# Fitting a nanobody to a phage VRR-NUC domain

A surface that mixes acidic, basic and oily side chains poses an awkward chemical problem: a binder has to cover the nonpolar patches without stranding a polar group or crowding a like charge. The target here, a VRR-NUC domain containing protein from an uncultured Caudovirales phage, offers such a surface, built from helices and the strands beside them. Every structure and binding outcome below is a computed prediction, with no affinity measurement behind it.

Target sequence: MLESSFATQIEHLLDLFGWRWCHYQPAIRQSGTWATPLKGSRGLPDYTATRDGRLVFAEIKGDNGRLSRDQKDWLDLLENTAAEVYVWYPYDLERVKETLR

Starting nanobody: QVQLQESGGGLVQAGGSLRLSCAVSGITKPFKTMYWYRQAPGKQRELVAIIFSKDITNYADSAKGRFTISRDNTKNTVYLQMDNLKPEDTAVYYCNALRALGEYWGQGTQVTVSS

The two are predicted to dock like this:
Amino acid sequence: MLESSFATQIEHLLDLFGWRWCHYQPAIRQSGTWATPLKGSRGLPDYTATRDGRLVFAEIKGDNGRLSRDQKDWLDLLENTAAEVYVWYPYDLERVKETLR
Amino acid sequence: QVQLQESGGGLVQAGGSLRLSCAVSGITKPFKTMYWYRQAPGKQRELVAIIFSKDITNYADSAKGRFTISRDNTKNTVYLQMDNLKPEDTAVYYCNALRALGEYWGQGTQVTVSS
Repeated sequence: MLESSFATQIEHLLDLFGWRWCHYQPAIRQSGTWATPLKGSRGLPDYTATRDGRLVFAEIKGDNGRLSRDQKDWLDLLENTAAEVYVWYPYDLERVKETLR
Repeated sequence: QVQLQESGGGLVQAGGSLRLSCAVSGITKPFKTMYWYRQAPGKQRELVAIIFSKDITNYADSAKGRFTISRDNTKNTVYLQMDNLKPEDTAVYYCNALRALGEYWGQGTQVTVSS
């Protein structure tokens, strides 16, 4: 499954279960290159979501996706906080449903 | 090396109670999300209960009202209190811990509920 198709499923679940969420997506710049419109340290997880005192950071990947070093560094540091931190693949979909329910 | 060790399983009569424990070792910080799963003979492994950060919990429908997940971070231990047990609760129970960069399973503890 492509990452973009999986992202659509995740966003549907976030809406269905009443989460407040955002998704940082790459955009084409005036230079013609693709970049995420963020300053600072690269590799922030794709999704931030909150509901009922829970804070979630989640990185999503397609079936064959892998984490960059910058993504791993962010995930390691976020694990030291009180926030829930996940990496989700399409095979995780049932666990994602239970996590977000 | 992270290890999860379940205990507290056994044979119990229907209507009885058991308390399962999952001791976590080899960690420098507690897991935020911990799970109990179970697998009955010939069936797929199924979720039973989840505990999240701030001890917020979710339960499978089959467990609601009868089972309680809890934890003690001073002991790095997660519990499953199982009350009003039924023969259909017979299964191997597994604890599961998740980090963004790793997933850990215990070896399981057998629960057998006789009528």

Residues are numbered sequentially along each chain, without an antibody numbering scheme. In the starting model, the nanobody's CDR1 meets the target around Glu79 to Tyr86, CDR2 lies against Arg54, Glu84, Glu98 and Thr99, and CDR3 stretches from Lys72 across to Arg95. Each variant is compared with the reference, the best design so far, which is initially this one.

## E103R

E103R, in CDR3, is predicted to reduce affinity. The binder's Glu103 forms a salt bridge with target Arg95. Arginine finds new partners, bridging to target Asp92 and hydrogen bonding to the Val87 backbone, but it also brings positive charge close to Arg95. Binder Leu98 gains contact with Arg95, while Ala100 loses target Val85 and Tyr86. The new bonds apparently cannot pay for turning an attraction into a repulsion.

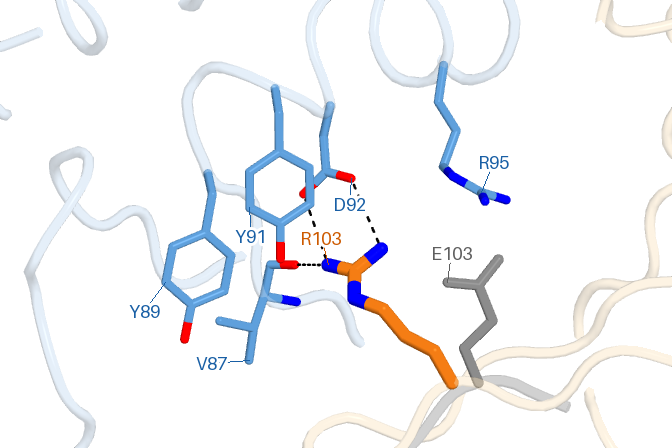
E103R near target Val87, Asp92 and Arg95, with the old side chain gray, the new one orange and target residues blue. Throughout, dashed lines are the polar contacts of just the one model drawn; the description keeps to bonds found in a majority of the models.

## L98V

Under L98V, the modelled interface becomes neither stronger nor weaker. Leu98 in CDR3 rests against target Tyr86, whereas the shorter valine only grazes Arg95. Leucine's contact with the ring therefore seems to be worth little. A tie does not displace the reference, so leucine stays.

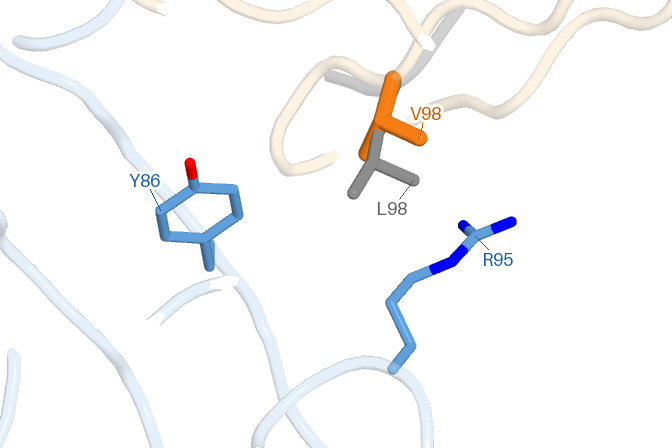
L98V with target Tyr86 and Arg95.

## L101E

For predicted binding, L101E is severely detrimental. Leu101 in CDR3 leans on target Lys72, and one might expect glutamate to pair with that lysine. The variant cannot be placed reliably on the target, however, so there are no new contacts to read. A plausible cause is that the carboxylate would be partly stripped of water beside target Leu75 and the acidic Asp76.

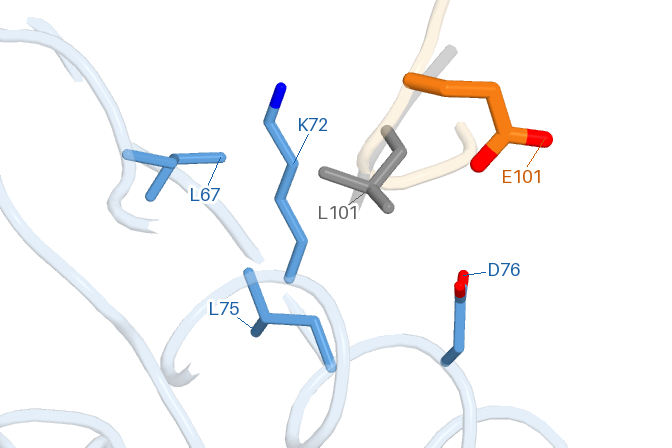
L101E laid onto the reference pose, beside target Leu67, Lys72, Leu75 and Asp76.

## R99Y

The R99Y variant's computed grip is far looser than before. Arg99 in CDR3 lies against target Glu79, and with tyrosine there, no trustworthy binding arrangement emerges. Although the arginine makes no salt bridge, a flexible, positive side chain probably suits this acidic neighbor better than a rigid ring. It may also help shape the loop.

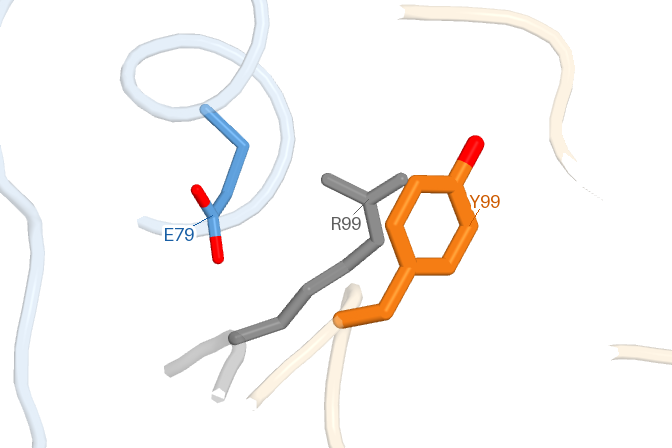
R99Y superimposed on the reference pose, next to target Glu79.

## L101H

L101H comes out as affinity-neutral in the prediction. Histidine gives up leucine's contact with target Lys72 and hydrogen bonds to Asp76. Binder Leu98 picks up target Arg95, while Ala100 loses Val85 and Tyr86. This looks like an even trade, and it suggests that the trouble with glutamate is its charge, since a polar group is tolerated.

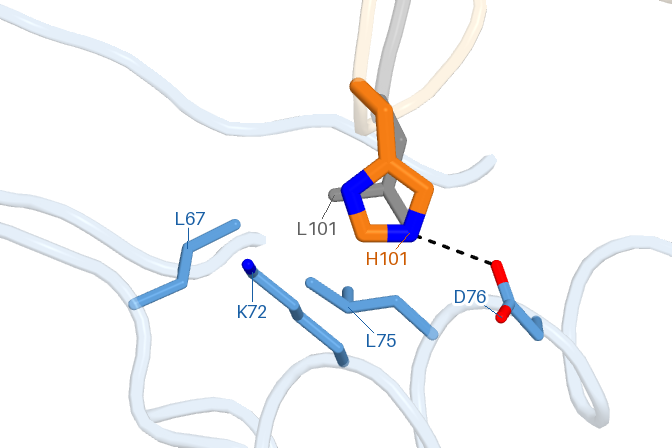
L101H among target Leu67, Lys72, Leu75 and Asp76.

## S53I

With S53I, the interface is expected to stay about as strong. Ser53 in CDR2 only brushes target Ala82 and Glu84. Isoleucine makes firmer contact with Ala82, but binder Phe52 loses Glu84 and Ala100 loses Tyr86. The small gain at the rim may simply be offset by these losses.

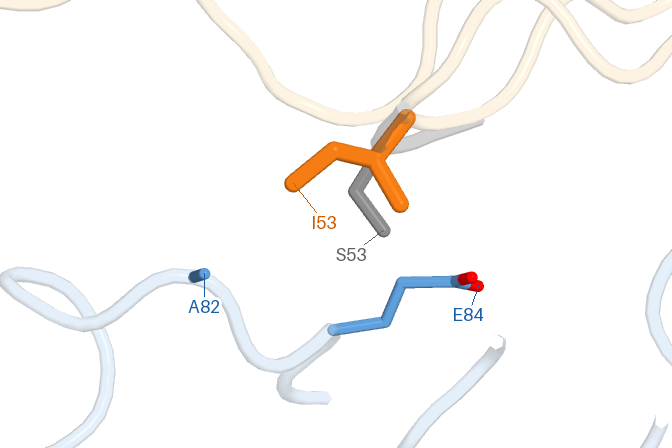
S53I beside target Ala82 and Glu84.

## F52I

F52I is beneficial for modelled binding. Phe52 in CDR2 touches target Arg54, Glu84 and Thr99, and isoleucine keeps Glu84 and Thr99 while releasing Arg54. Elsewhere, binder Ile50 now reaches target Thr99 and Leu101 reaches Asp76, though Ala100 loses Tyr86. My reading is that a compact branched side chain lets the surfaces settle together better than the ring allows. This variant becomes the reference.

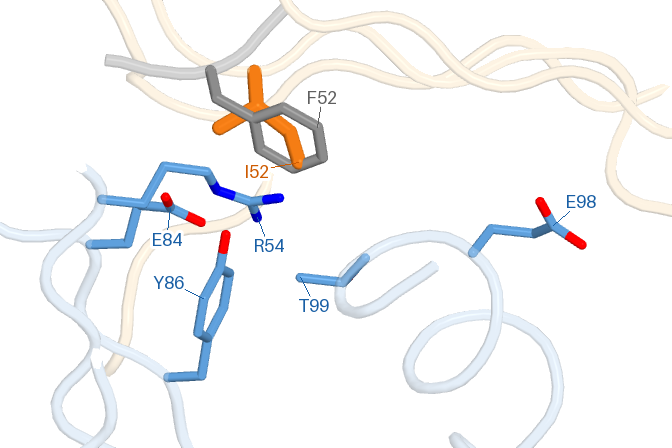
F52I with target Arg54, Glu84, Tyr86, Glu98 and Thr99.

## Y59F

The Y59F variant's predicted hold is essentially no tighter or looser than before. Whether tyrosine or phenylalanine, this CDR2 residue makes only glancing contact with target Glu98. The hydroxyl appears to do nothing for the interface, and the reference is unchanged.

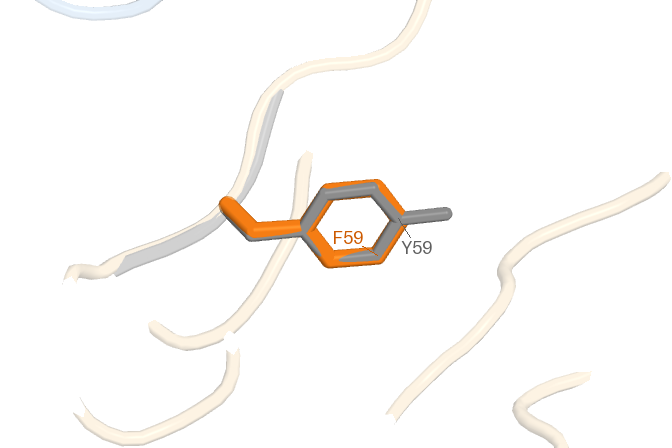
Y59F, with no target residue near enough to be drawn.

## N58D

The calculation marks N58D as affinity-reducing. Asn58 in CDR2 hydrogen bonds to the backbone of target Glu98 and lies against Glu98 and Arg101. Aspartate forms a salt bridge with Arg101, but loses the backbone bond and puts negative charge near Glu98. Binder Leu98 also slips off target Tyr86. Asparagine's amide can donate a hydrogen bond where a carboxylate cannot, and that seems to matter more than the new ion pair.

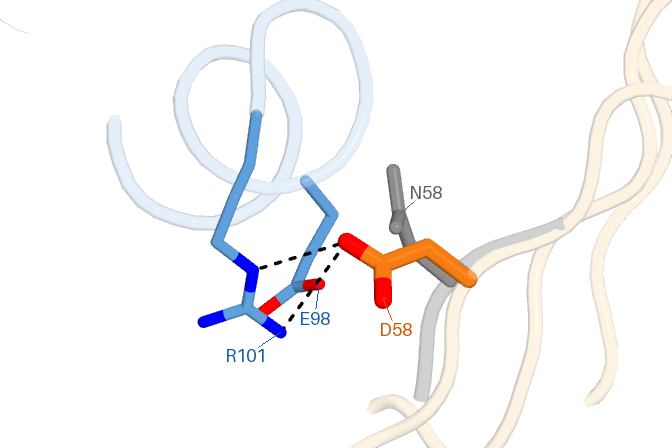
N58D with target Glu98 and Arg101.

## K29R

K29R leaves the computed strength of the interface about where it is. In the current reference, Lys29 in CDR1 just skims target Glu79 and Asn80. Arginine settles against Asn80 and hydrogen bonds to it. Such a bond at an exposed edge competes with water, which may be why it brings no clear return. Lysine stays.

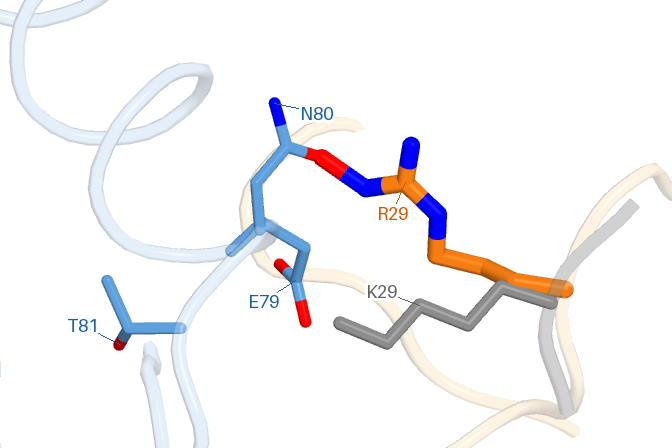
K29R near target Glu79, Asn80 and Thr81.

## K32G

K32G does great harm to predicted binding. Lys32 in CDR1 hydrogen bonds to the backbone of target Glu79, Thr81 and Ala83, and its side chain rests along Ala82 and Ala83. Glycine keeps no persistent contact. A like-charge approach between binder Lys64 and target Arg101 also disappears, evidently without making up the loss. The lysine seems to be an anchor, capping the carbonyls exposed where a target helix ends, and glycine may loosen CDR1 as well.

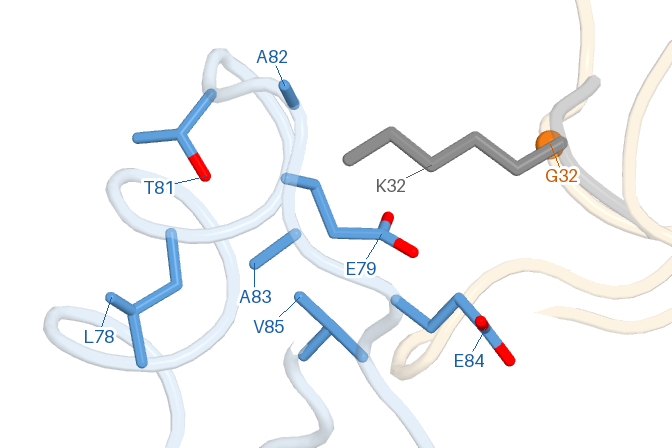
K32G against the target stretch from Leu78 to Val85.

## A100F

The A100F variant is modelled to grip more loosely. Ala100 in CDR3 tucks against target Leu75 and Val85, with its backbone hydrogen bonded to Glu79. Phenylalanine reaches Leu67, Lys72, Leu75 and Asp76, but loses Val85 and the backbone bond. Binder Lys32, Leu98 and Arg99 also lose contact with target Ala83, Tyr86 and Glu79, respectively. The ring probably props the loop away from its close seat.

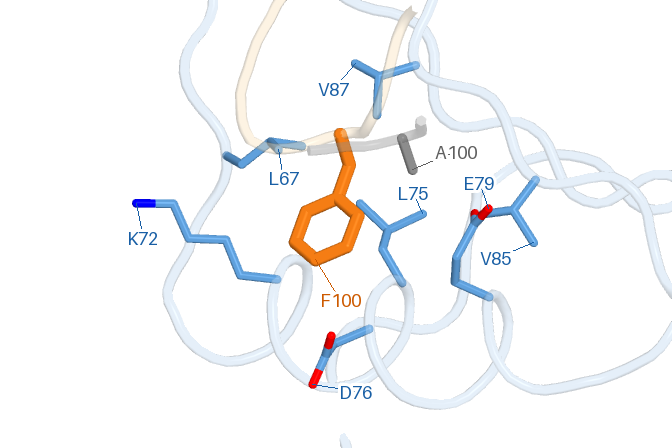
A100F among target Leu67, Lys72, Leu75, Asp76, Glu79, Val85 and Val87.

## L98Y

L98Y is predicted to enhance affinity. Tyrosine keeps leucine's contact with target Tyr86 and adds a hydrogen bond to the backbone of Val87, while binder Ala100 regains Tyr86. Shortening this residue to valine makes little difference, so the gain likely comes from reaching a polar partner that neither aliphatic side chain can use. The reference now carries F52I+L98Y.

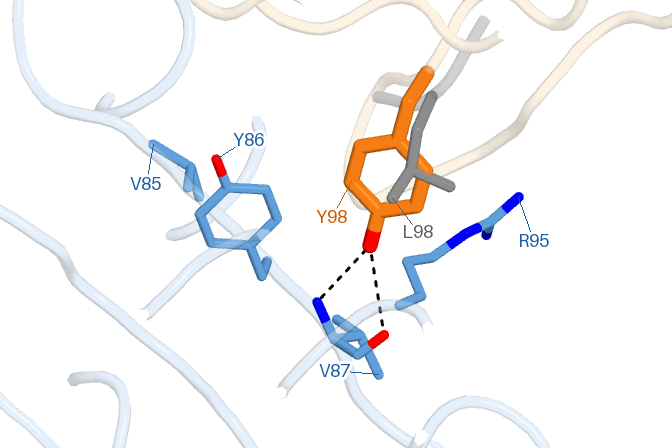
L98Y with target Val85, Tyr86, Val87 and Arg95.

## Y98F

Under Y98F, the computed interface becomes much weaker. Phenylalanine still touches target Tyr86 and lies against Val87, but it cannot make the backbone hydrogen bond. Binder Lys32 loses the salt bridge it has with target Glu79 in this reference, and Ala100 loses Val85 and Tyr86. Only the hydroxyl has been removed, so the ring seems to be an asset only when that bond holds it in place. Compare Y59F, where the same chemical change removes no bond to the target and has no clear effect.

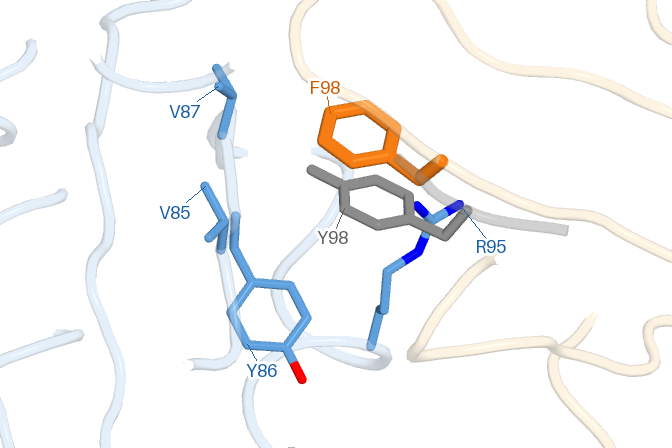
Y98F beside target Val85, Tyr86, Val87 and Arg95.

## L101V

For binding, L101V is expected to be detrimental. Binder Leu101 now spans target Lys72, Leu75 and Asp76, while valine reaches only Lys72. Binder Lys32 loses its salt bridge to Glu79, Arg99 loses contact with that same glutamate, and Ala100 loses Val85. Together with the histidine and glutamate variants, this suggests that the position needs reach without negative charge.

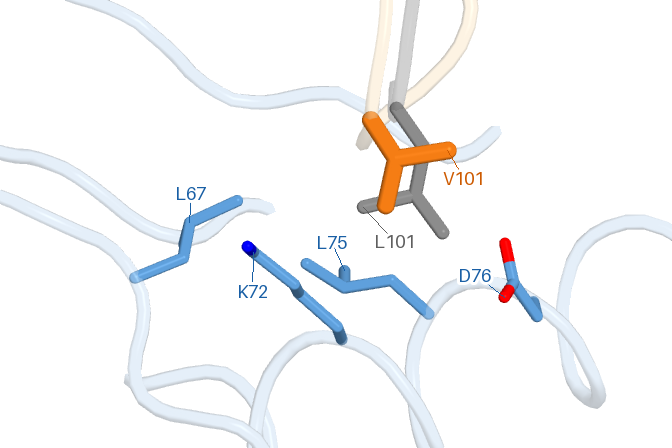
L101V with target Leu67, Lys72, Leu75 and Asp76.

## I50V

The I50V variant's predicted grip is tighter than before. Ile50 in CDR2 touches target Glu98 and Thr99, and valine keeps only Glu98. Meanwhile, binder Tyr35 gains a hydrogen bond to Thr99, and Tyr98 gains contact with target Arg95. Removing a methyl group plausibly makes room for the Tyr35 hydroxyl to meet the threonine. The reference becomes I50V+F52I+L98Y.

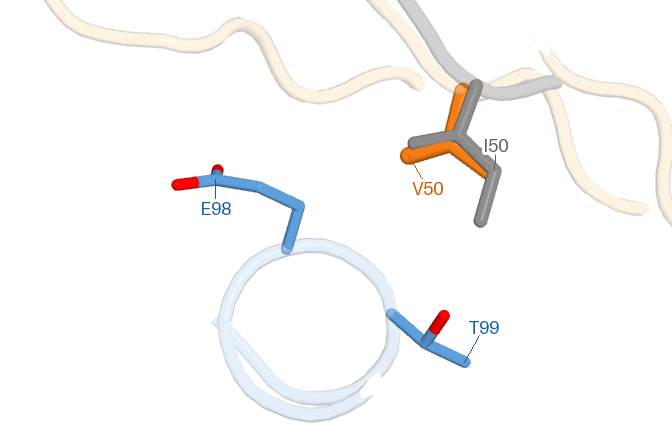
I50V next to target Glu98 and Thr99.

## A100F on the I50V+F52I+L98Y reference

In this setting, A100F is computed to reduce affinity sharply. Alanine sits against target Leu75, Val85 and Tyr86, with its backbone bonded to Glu79. Phenylalanine keeps Leu75 and adds Lys72 and Asp76, but gives up the rest. Binder Leu101 also loses Leu75 and Asp76, so the ring appears to take over surface that its neighbor already covers. In both backgrounds, bulk here costs the backbone hydrogen bond.

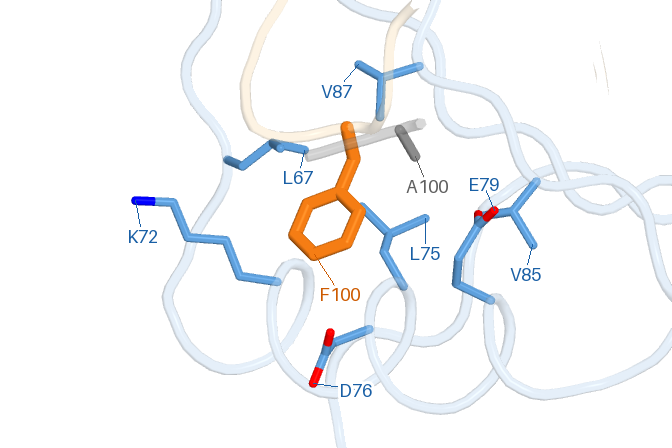
A100F in the updated reference, with target Leu67, Lys72, Leu75, Asp76, Glu79, Val85 and Val87.

## N58L

With N58L, the modelled interface weakens. Leucine exchanges asparagine's contact and backbone hydrogen bond with target Glu98 for contact with Thr99. The binder's framework Leu47 gains a backbone hydrogen bond to target Glu94 and contact with Glu94 and Arg95, but Val50 loses Glu98 and Ile52 loses Thr99. Aspartate and leucine are very different, yet both forfeit the bond to Glu98, which points to the amide as the useful feature.

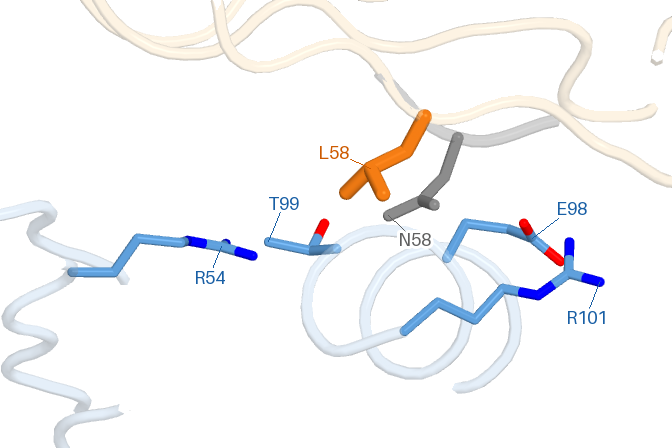
N58L with target Arg54, Glu98, Thr99 and Arg101.

## Y35E

Y35E is strongly detrimental to predicted binding. Tyr35 in CDR1 lies against target Arg95 and hydrogen bonds to Thr99. Glutamate stays against Arg95 and forms a salt bridge with it, but loses Thr99. Binder Leu47 gains contact with target Glu94, and Asn96 gains a hydrogen bond to Arg95. Against that, binder Thr33 loses its hydrogen bond and contact with Tyr86, and Lys32 loses its salt bridge to Glu79. Arg95 already has a partner in binder Glu103, so another acid probably adds little, while the missing ring seems to unsettle CDR1.

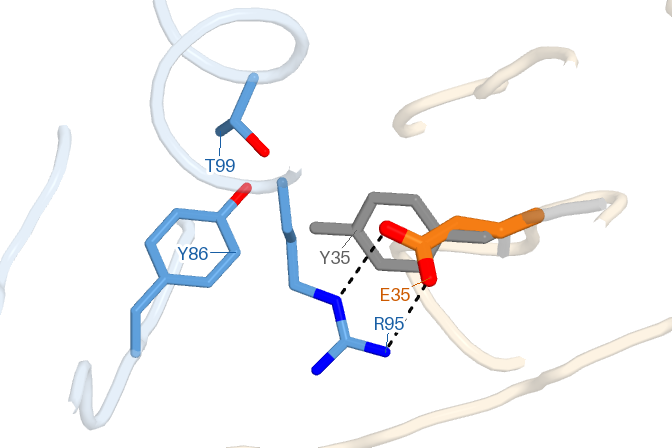
Y35E with target Tyr86, Arg95 and Thr99.

## The resulting design: I50V+F52I+L98Y

The best design overall carries I50V+F52I+L98Y. It is predicted to bind far better than the starting nanobody, and its interface is modelled with confidence.

Final nanobody: QVQLQESGGGLVQAGGSLRLSCAVSGITKPFKTMYWYRQAPGKQRELVAVIISKDITNYADSAKGRFTISRDNTKNTVYLQMDNLKPEDTAVYYCNAYRALGEYWGQGTQVTVSS

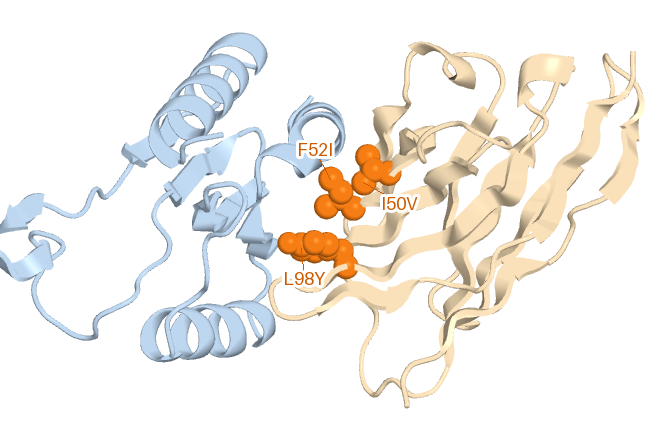
The whole final complex, with the target pale blue, the binder pale orange and the side chains that differ from the start as orange spheres.

## What this target wants from a binder

Above all, the predictions favor hydrogen bonds involving the backbone. Binder Lys32 engages the main chain of target Glu79, Thr81 and Ala83, Tyr98 that of Val87, and Asn58 that of Glu98. These positions call for a long amine-tipped side chain, a ring with its hydroxyl, and a neutral amide, respectively. Position 100 should stay small, so that its own backbone can reach target Glu79.

Around those anchors, the models prefer compact branched residues at binder positions 50 and 52, with tyrosine at 35 lying against target Arg95 and bonding to Thr99. In CDR3 they favor arginine at 99 beside target Glu79, glutamate at 103 opposite Arg95, and a side chain with leucine's reach at 101, where histidine is tolerated in the starting background. Binder positions 29, 53 and 59 seem indifferent to the edits tried.

The things to avoid are bulk at 100, an aromatic ring at 99 or one without a hydroxyl at 98, an acid or a shorter side chain at 101, and loss of the lysine at 32. A new salt bridge also deserves caution on this mixed surface: E103R, N58D and Y35E each make one at the expense of an existing polar interaction, and each is predicted to bind less well.